Target, thioredoxin: MAITESSDSSFEADVLNSDLPVLVDFWAEWCGPCKMIGPILEELDNEISDKIKIVKVDVDNNNQTAMKFAIRSIPTLIIVKDGAVISQHIGAASKAQLEEFINQNI

Starting design, a 75-residue minibinder: SAEAMRAILRLLDEFSAALRAGDREAAAVYFQRLKIRFNTYYNAMQDEGFARRLKRSLHRRGLAHLLPHFRIKGQ

Predicted structure:
Amino acid sequence: MAITESSDSSFEADVLNSDLPVLVDFWAEWCGPCKMIGPILEELDNEISDKIKIVKVDVDNNNQTAMKFAIRSIPTLIIVKDGAVISQHIGAASKAQLEEFINQNI
Amino acid sequence: SAEAMRAILRLLDEFSAALRAGDREAAAVYFQRLKIRFNTYYNAMQDEGFARRLKRSLHRRGLAHLLPHFRIKGQ
């Protein structure tokens, strides 16, 4: 099963009300580095899904969520725990950088 | 790139049209997309010609006060 695509209408349930920390990947189809991160997150999701939930949000189709979190560029990744943003990564990321980002926040 | 600039200018035109129509909800959507598209390109490429074109485009439309929303170095 691919990573959950969250939306303006489902974000509260998918992310804010999650019992696990949630990594949110803000992306868009035109963003090359964003599309490189997606497959890496799928690999990581298969390895650690019992410790963190991973979702993605298309900023072109979910403007309310992008505005709520003040997204100014993509890729941008945030980690949300207990309804609050606890960490952020802006820009491209390697698998090692994503592993470190996740591990420091779970 | 020429594709990125065309997309940005299209969004700026849509934003300007929404402002003229008094459609604040549409204007906010187009401005959000515009910010993300420009900042993403500029963060990756550091293309100063691209940044100057955006600055001129905002100025021509009476929107120069919006420059702080764009992450342009040396502005």
């Amino acid at each position: 099963m691919a990573i959950t695509e969250s939306s303006d209408s489902s974000f509260e349930a998918d992310v804010l009300n999650s019992d696990l920390p949630v990594l949110v990947d803000f992306w868009a189809e035109w963003c090359g580095p964003c599309k490189m991160i997606g497959p890496i997150l799928e690999e990581l999701d298969n390895e650690i899904s019992d410790k963190i939930k991973i979702v993605k949000v298309d900023v072109d189709n979910n403007n309310q969520t992008a505005m709520k979190f003040a997204i100014r560029s993509i890729p941008t990744l945030i980690i949300v725990k207990d309804g609050a943003v606890i960490s952020q990564h802006i820009g491209a990321a390697s698998k090692a950088q994503l592993e470190e980002f996740i591990n420091q926040n779970i | 790139s020429a594709e990125a600039m065309r997309a940005i200018l299209r969004l700026l035109d849509e934003f300007s049209a929404a402002l003229r129509a008094g459609d604040r909800e549409a204007a906010a959507v187009y401005f959000q997309r515009l910010k993300i598209r420009f900042n993403t390109y500029y963060n990756a490429m550091q293309d100063e010609g691209f940044a100057r074109r955006l600055k001129r485009s905002l100025h021509r439309r009476g929107l120069a006060h919006l420059l702080p929303h764009f992450r342009i170095k040396g502005q």

The site lay mostly on thioredoxin's loops, at Trp30, Val59, Asp60 and the stretch from Ile71 to Ile74, with helical Asn63 and Met67 alongside. The starting design met it with helix 2, using Val29, Gln32, Arg33, Ile36, Arg37, Asn39, Thr40 and Asn43. All structures and outcomes were computed, and none was measured at the bench. Each mutant was made from the best design so far, the incumbent, and compared with it.

I36E was far inferior to the starting design by the score. In the middle of the binding face, Ile36 had rested against the target's Trp30, Val59, Ile71, Arg72 and Ile74. Glutamate touched Trp30 and Ser73 and hydrogen-bonded to the Ile74 backbone, with the binder in a different pose. This largely nonpolar patch probably could not repay the cost of burying a carboxylate.

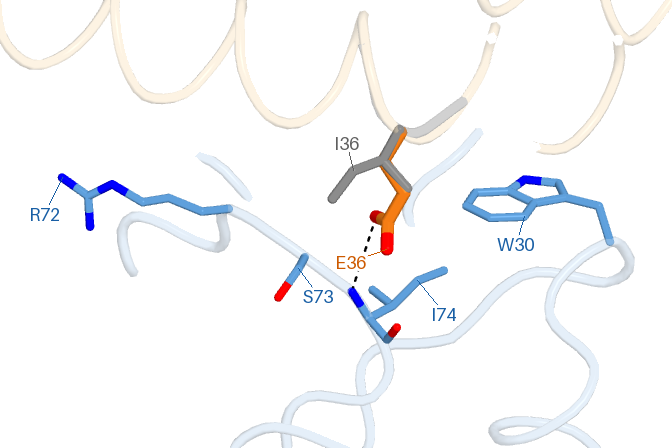
I36E near target Trp30, Arg72, Ser73 and Ile74, with the old binder laid onto the new pose, the old side chain gray, the new one orange and target residues blue. Only one of the repeated predictions is pictured each time, with dashes for its possible hydrogen bonds; the discussion ignores those that don't recur across predictions.

Q32L was superior by the score and became the incumbent. Gln32 had lain against the target's Met67 and hydrogen-bonded to the backbone of Ile71. Leucine gave up that bond but fitted against Asn63 and Ala66 as well as Met67. Nonpolar packing on this helical surface was apparently worth more than the polar link.

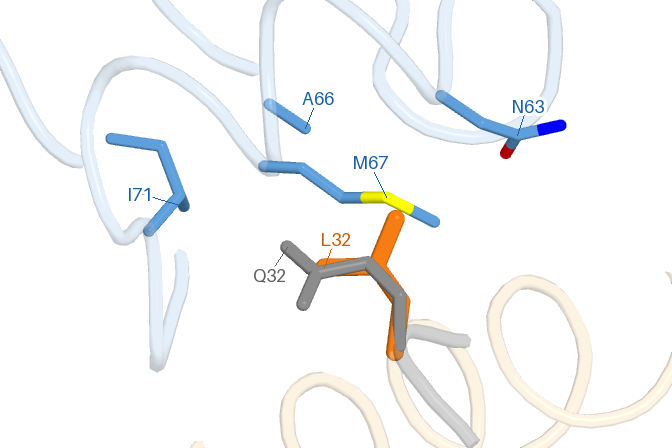
Q32L with target Asn63, Ala66, Met67 and Ile71.

I36Q, made on the Leu32 design, scored as far inferior. Isoleucine had occupied the same patch as before, now including the target's Ser73, whereas the mutant could not be placed reliably on the target. Since glutamine is neutral, charge alone seems not to explain the glutamate result, and the loss of a branched hydrophobic side chain is the likelier common cause.

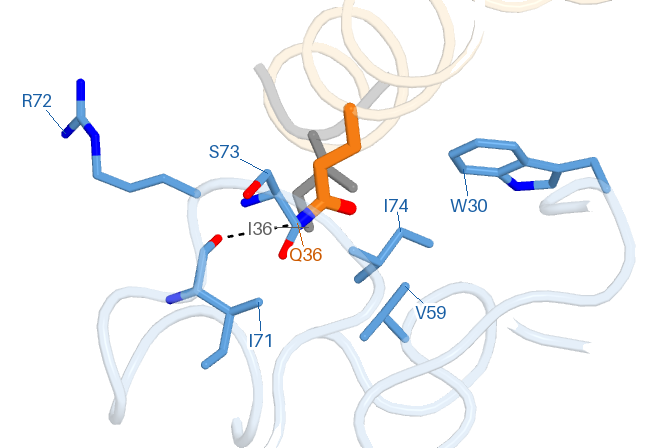
I36Q among target Trp30, Val59 and Ile71 through Ile74.

By the score, R37S was far inferior to the incumbent. Arg37 had leaned on the target's Trp30, and with serine the binding arrangement became uncertain. Arginine can cover an indole ring with its long aliphatic stem and flat charged tip, and serine was presumably too small and polar to substitute.

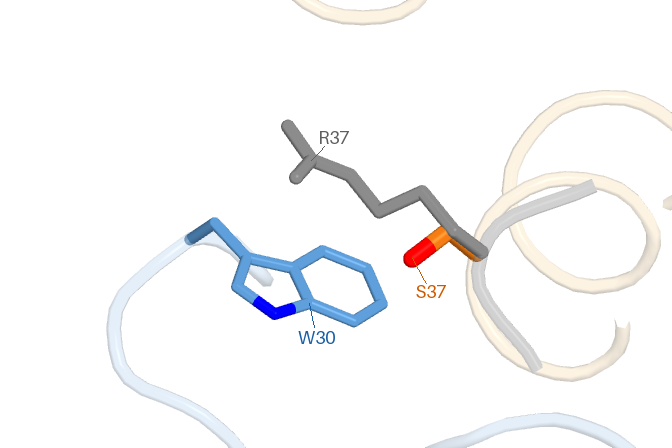
R37S beside target Trp30.

The R33N mutant was far inferior by the score. Arg33 had donated a hydrogen bond to the backbone of the target's Asp60, while asparagine only grazed Val59, Asp60 and Asn63. The shorter side chain probably could not reach a hydrogen-bonding partner from this point on the helix.

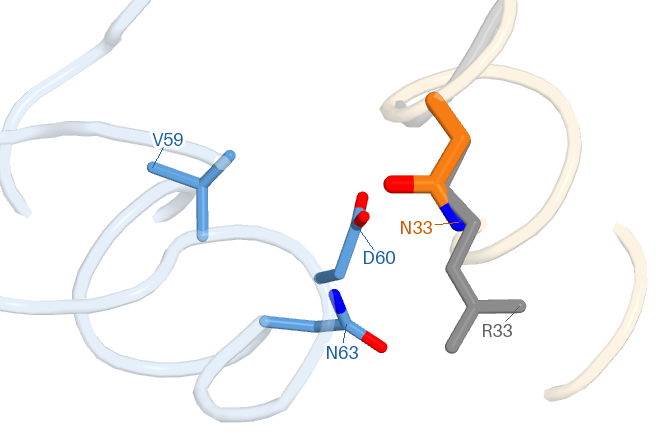
R33N with target Val59, Asp60 and Asn63.

A28R scored about level with the incumbent and was not kept. Ala28, on helix 2 at the edge of the interface, had just brushed the target's Met67, and arginine made fuller contact with it. Packing gained at such a peripheral spot may have been offset by the cost of ordering a flexible side chain.

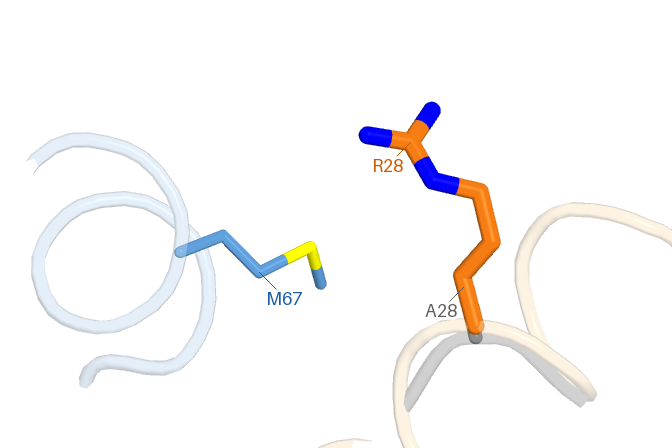
A28R next to target Met67.

T40M proved far inferior by the score. Thr40 had done two jobs, nestling against the target's Trp30 and Ile74 and hydrogen-bonding to the Ile74 backbone. The methionine mutant yielded no dependable model of the complex. Methionine is longer and has no hydroxyl, and either difference could have been responsible.

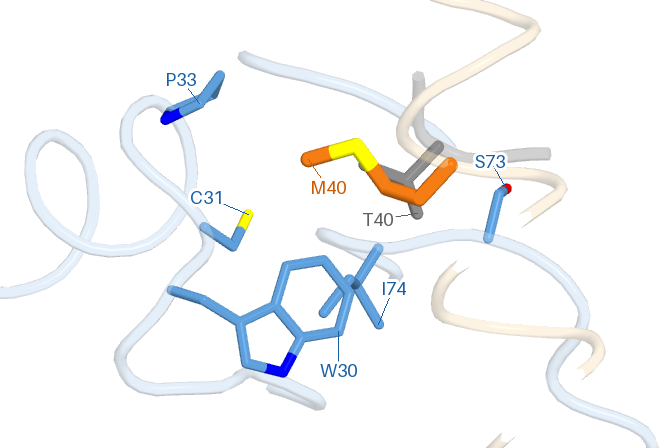
T40M with target Trp30, Cys31, Pro33, Ser73 and Ile74.

T40F, at the same position, also scored as far inferior. Phenylalanine kept contact with the target's Trp30 and reached Cys31 and Pro33, but lost both the packing and the hydrogen bond at Ile74. Elsewhere, binder Ile36 and Asn43 lost their contacts with target Ser73, and binder Arg33 traded its backbone bond to Asp60 for a salt bridge. Together, the two edits suggested that extra hydrophobic bulk could not replace threonine's close, hydrogen-bonded fit.

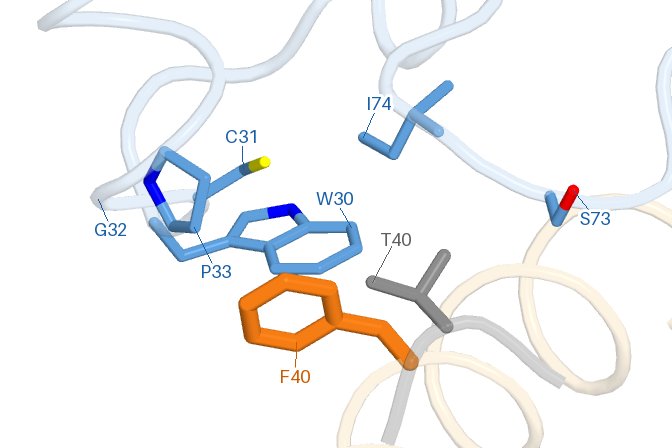
T40F with target Trp30 through Pro33, Ser73 and Ile74.

M5R was superior by the score and joined Q32L in the incumbent. Position 5 lay in binder helix 1, where neither methionine nor arginine made lasting contact with the target. Binder Lys35 newly settled against the target's Arg72, so the effect may have been indirect, but the contacts did not establish a cause.

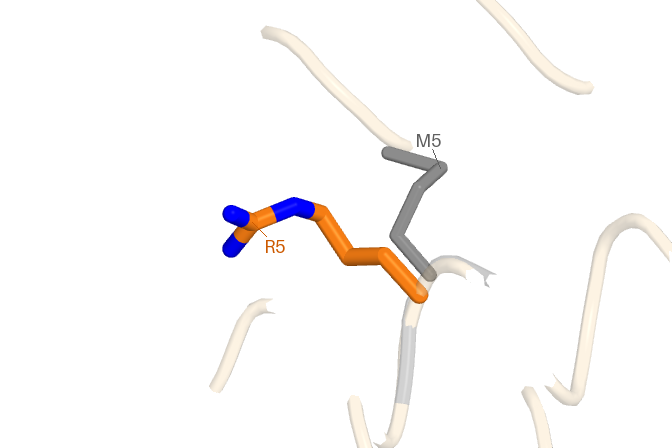
M5R on the binder, with no target residue near enough to draw.

N39E left the score essentially unchanged, and Asn39 stayed. Asparagine had hydrogen-bonded to the backbone of the target's Arg72. Glutamate instead formed a salt bridge with that arginine and lay against it and Ser73, while the binder's Lys35 contact disappeared. One set of interactions seems to have been exchanged for another of similar value.

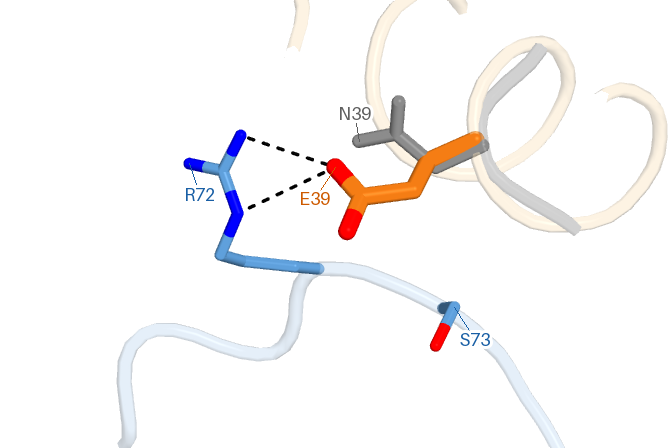
N39E beside target Arg72 and Ser73.

A28M was on a par with the incumbent by the score and was set aside. Methionine turned alanine's glancing touch on the target's Met67 into real packing, as arginine had. With neither a charged nor a nonpolar side chain helping, further coverage of Met67 from here appeared to matter little.

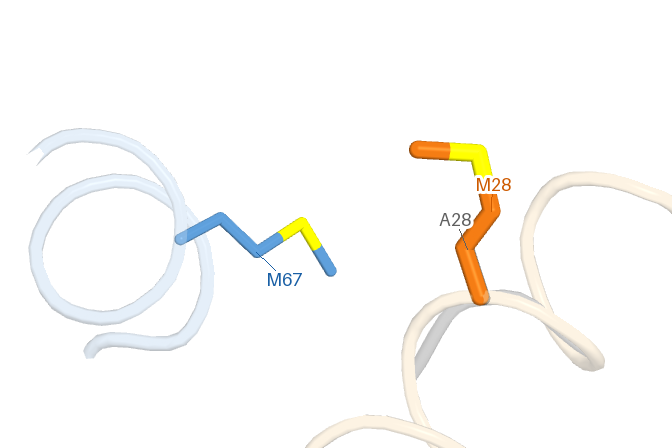
A28M next to target Met67.

The score placed L32F as inferior to the incumbent. Leu32 had contacted the target's Asn63, Ala66 and Met67. Phenylalanine kept the latter two but exchanged Asn63 for Ile71, and binder Lys35 came away from target Arg72. Hydrophobicity alone seemed insufficient, and leucine's shape probably suited this surface better than a larger, rigid ring.

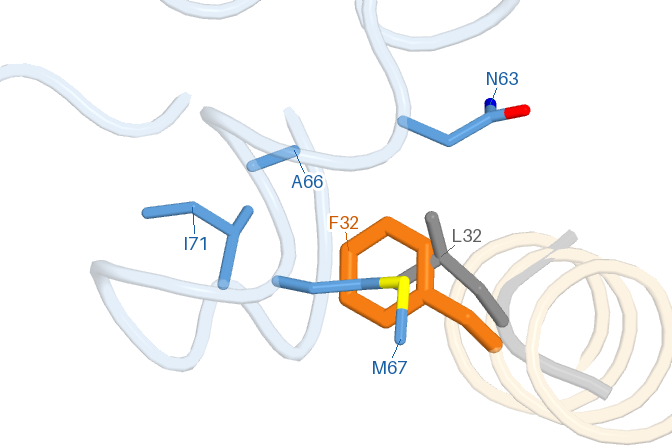
L32F with target Asn63, Ala66, Met67 and Ile71.

R37V was inferior by the score. Valine still touched the target's Trp30, as arginine had, although the binder's Lys35 contact was lost. The setback was milder than that of serine on an earlier incumbent, consistent with a short nonpolar side chain supplying part of the cover that arginine gave the ring.

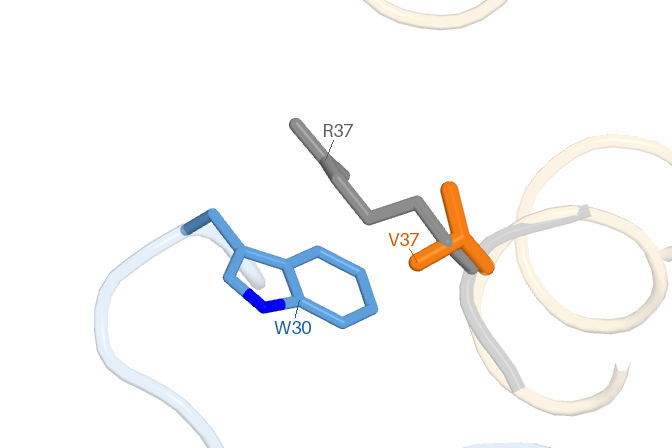
R37V beside target Trp30.

R71N scored as superior and was carried forward with M5R/Q32L. Binder Arg71, in a loop near the C-terminus, had held its positive charge close to the target's Arg72. Asparagine removed that pairing and formed a hydrogen bond with the same residue. Relief of repulsion and the new bond plausibly both contributed, though this edit could not separate them.

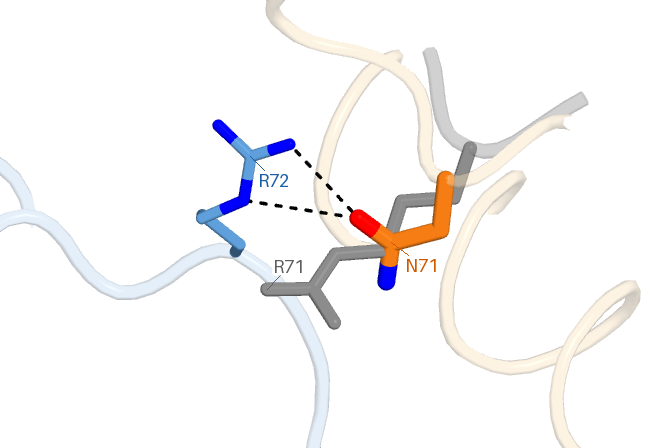
R71N near target Arg72.

N71W was inferior to the new incumbent by the score. Tryptophan spread over the target's Arg72, Ser73 and Ile90, but asparagine's hydrogen bond to Arg72 was gone, as was the binder's Lys35 contact. Both side chains are neutral, so asparagine's value probably went beyond removing a charge, and broader packing did not make up for it.

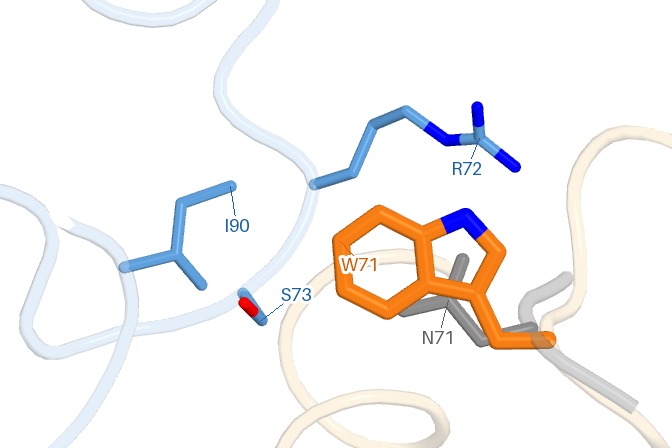
N71W with target Arg72, Ser73 and Ile90.

R33Q made no appreciable difference to the score, so Arg33 remained. Glutamine replaced the bond to the target's Asp60 backbone with one to Asn63, while binder Lys35 and Ile36 lost touch with target Arg72 and Ser73, respectively. Set beside R33N, this suggested that the position needed enough length to make a hydrogen bond more than it needed a charge.

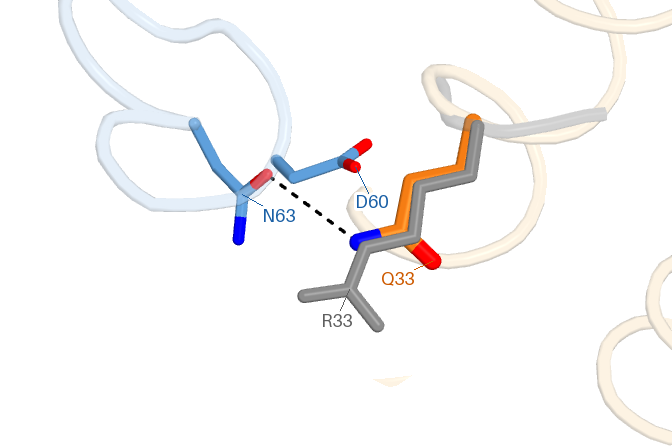
R33Q with target Asp60 and Asn63.

N39D came out inferior by the score. In this incumbent, Asn39 bonded to the target's Arg72 backbone and also touched Ser73, whereas aspartate made only a salt bridge with Arg72. Binder Lys35 and the Pro68 backbone lost their hold on Arg72, and Ile36 its contact with Ser73. Unlike glutamate, aspartate may have been too short to pair with the charge while preserving the surrounding fit.

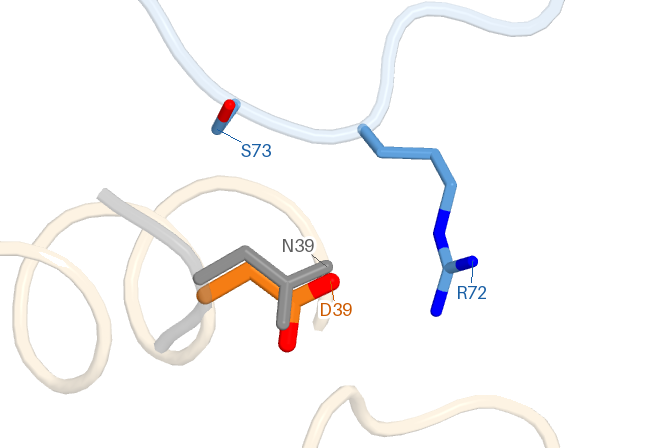
N39D beside target Arg72 and Ser73.

The best design overall was M5R/Q32L/R71N, far superior to the start by the score and with a confidently predicted interface: SAEARRAILRLLDEFSAALRAGDREAAAVYFLRLKIRFNTYYNAMQDEGFARRLKRSLHRRGLAHLLPHFNIKGQ

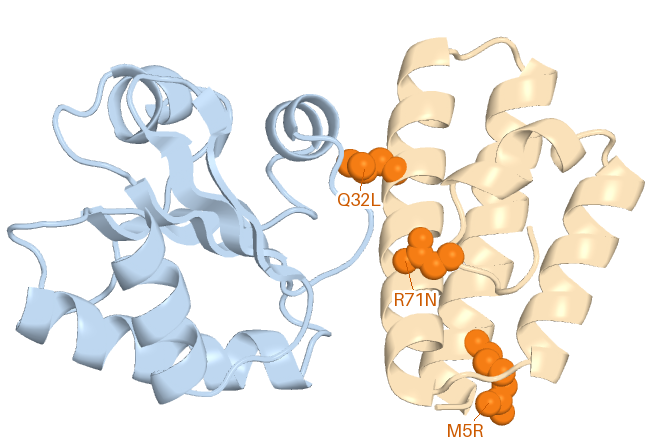
The whole final complex, with the target pale blue, the binder pale orange and the M5R/Q32L/R71N side chains as orange spheres.

The predictions favored a helix anchored by binder positions 36, 37 and 40 around the target's Trp30 and its Ile71 to Ile74 loop. Position 36 did best with hydrophobic isoleucine, and polar replacements were very costly. Position 40 favored compact threonine, bonded to the target backbone, over bulky nonpolar residues. Position 37 favored long arginine over short side chains. Nearby, leucine at 32 best suited the target's Asn63, Ala66 and Met67, and position 33 called for a hydrogen-bonding side chain with the reach of arginine or glutamine.

Around the target's Arg72, the predictions favored well-placed polar partners: asparagine or glutamate at binder position 39 and asparagine at 71, accompanied in the final model by backbone bonds from binder Pro68 and His69. Aspartate at 39 and a like charge or large ring at 71 were the choices to avoid. Arginine at 5 was preferred for unclear reasons, enlarging position 28 brought nothing, and binder Val29 and Asn43 went untested. Throughout, a new contact or salt bridge was no guarantee of stronger predicted binding, particularly when it displaced an existing fit.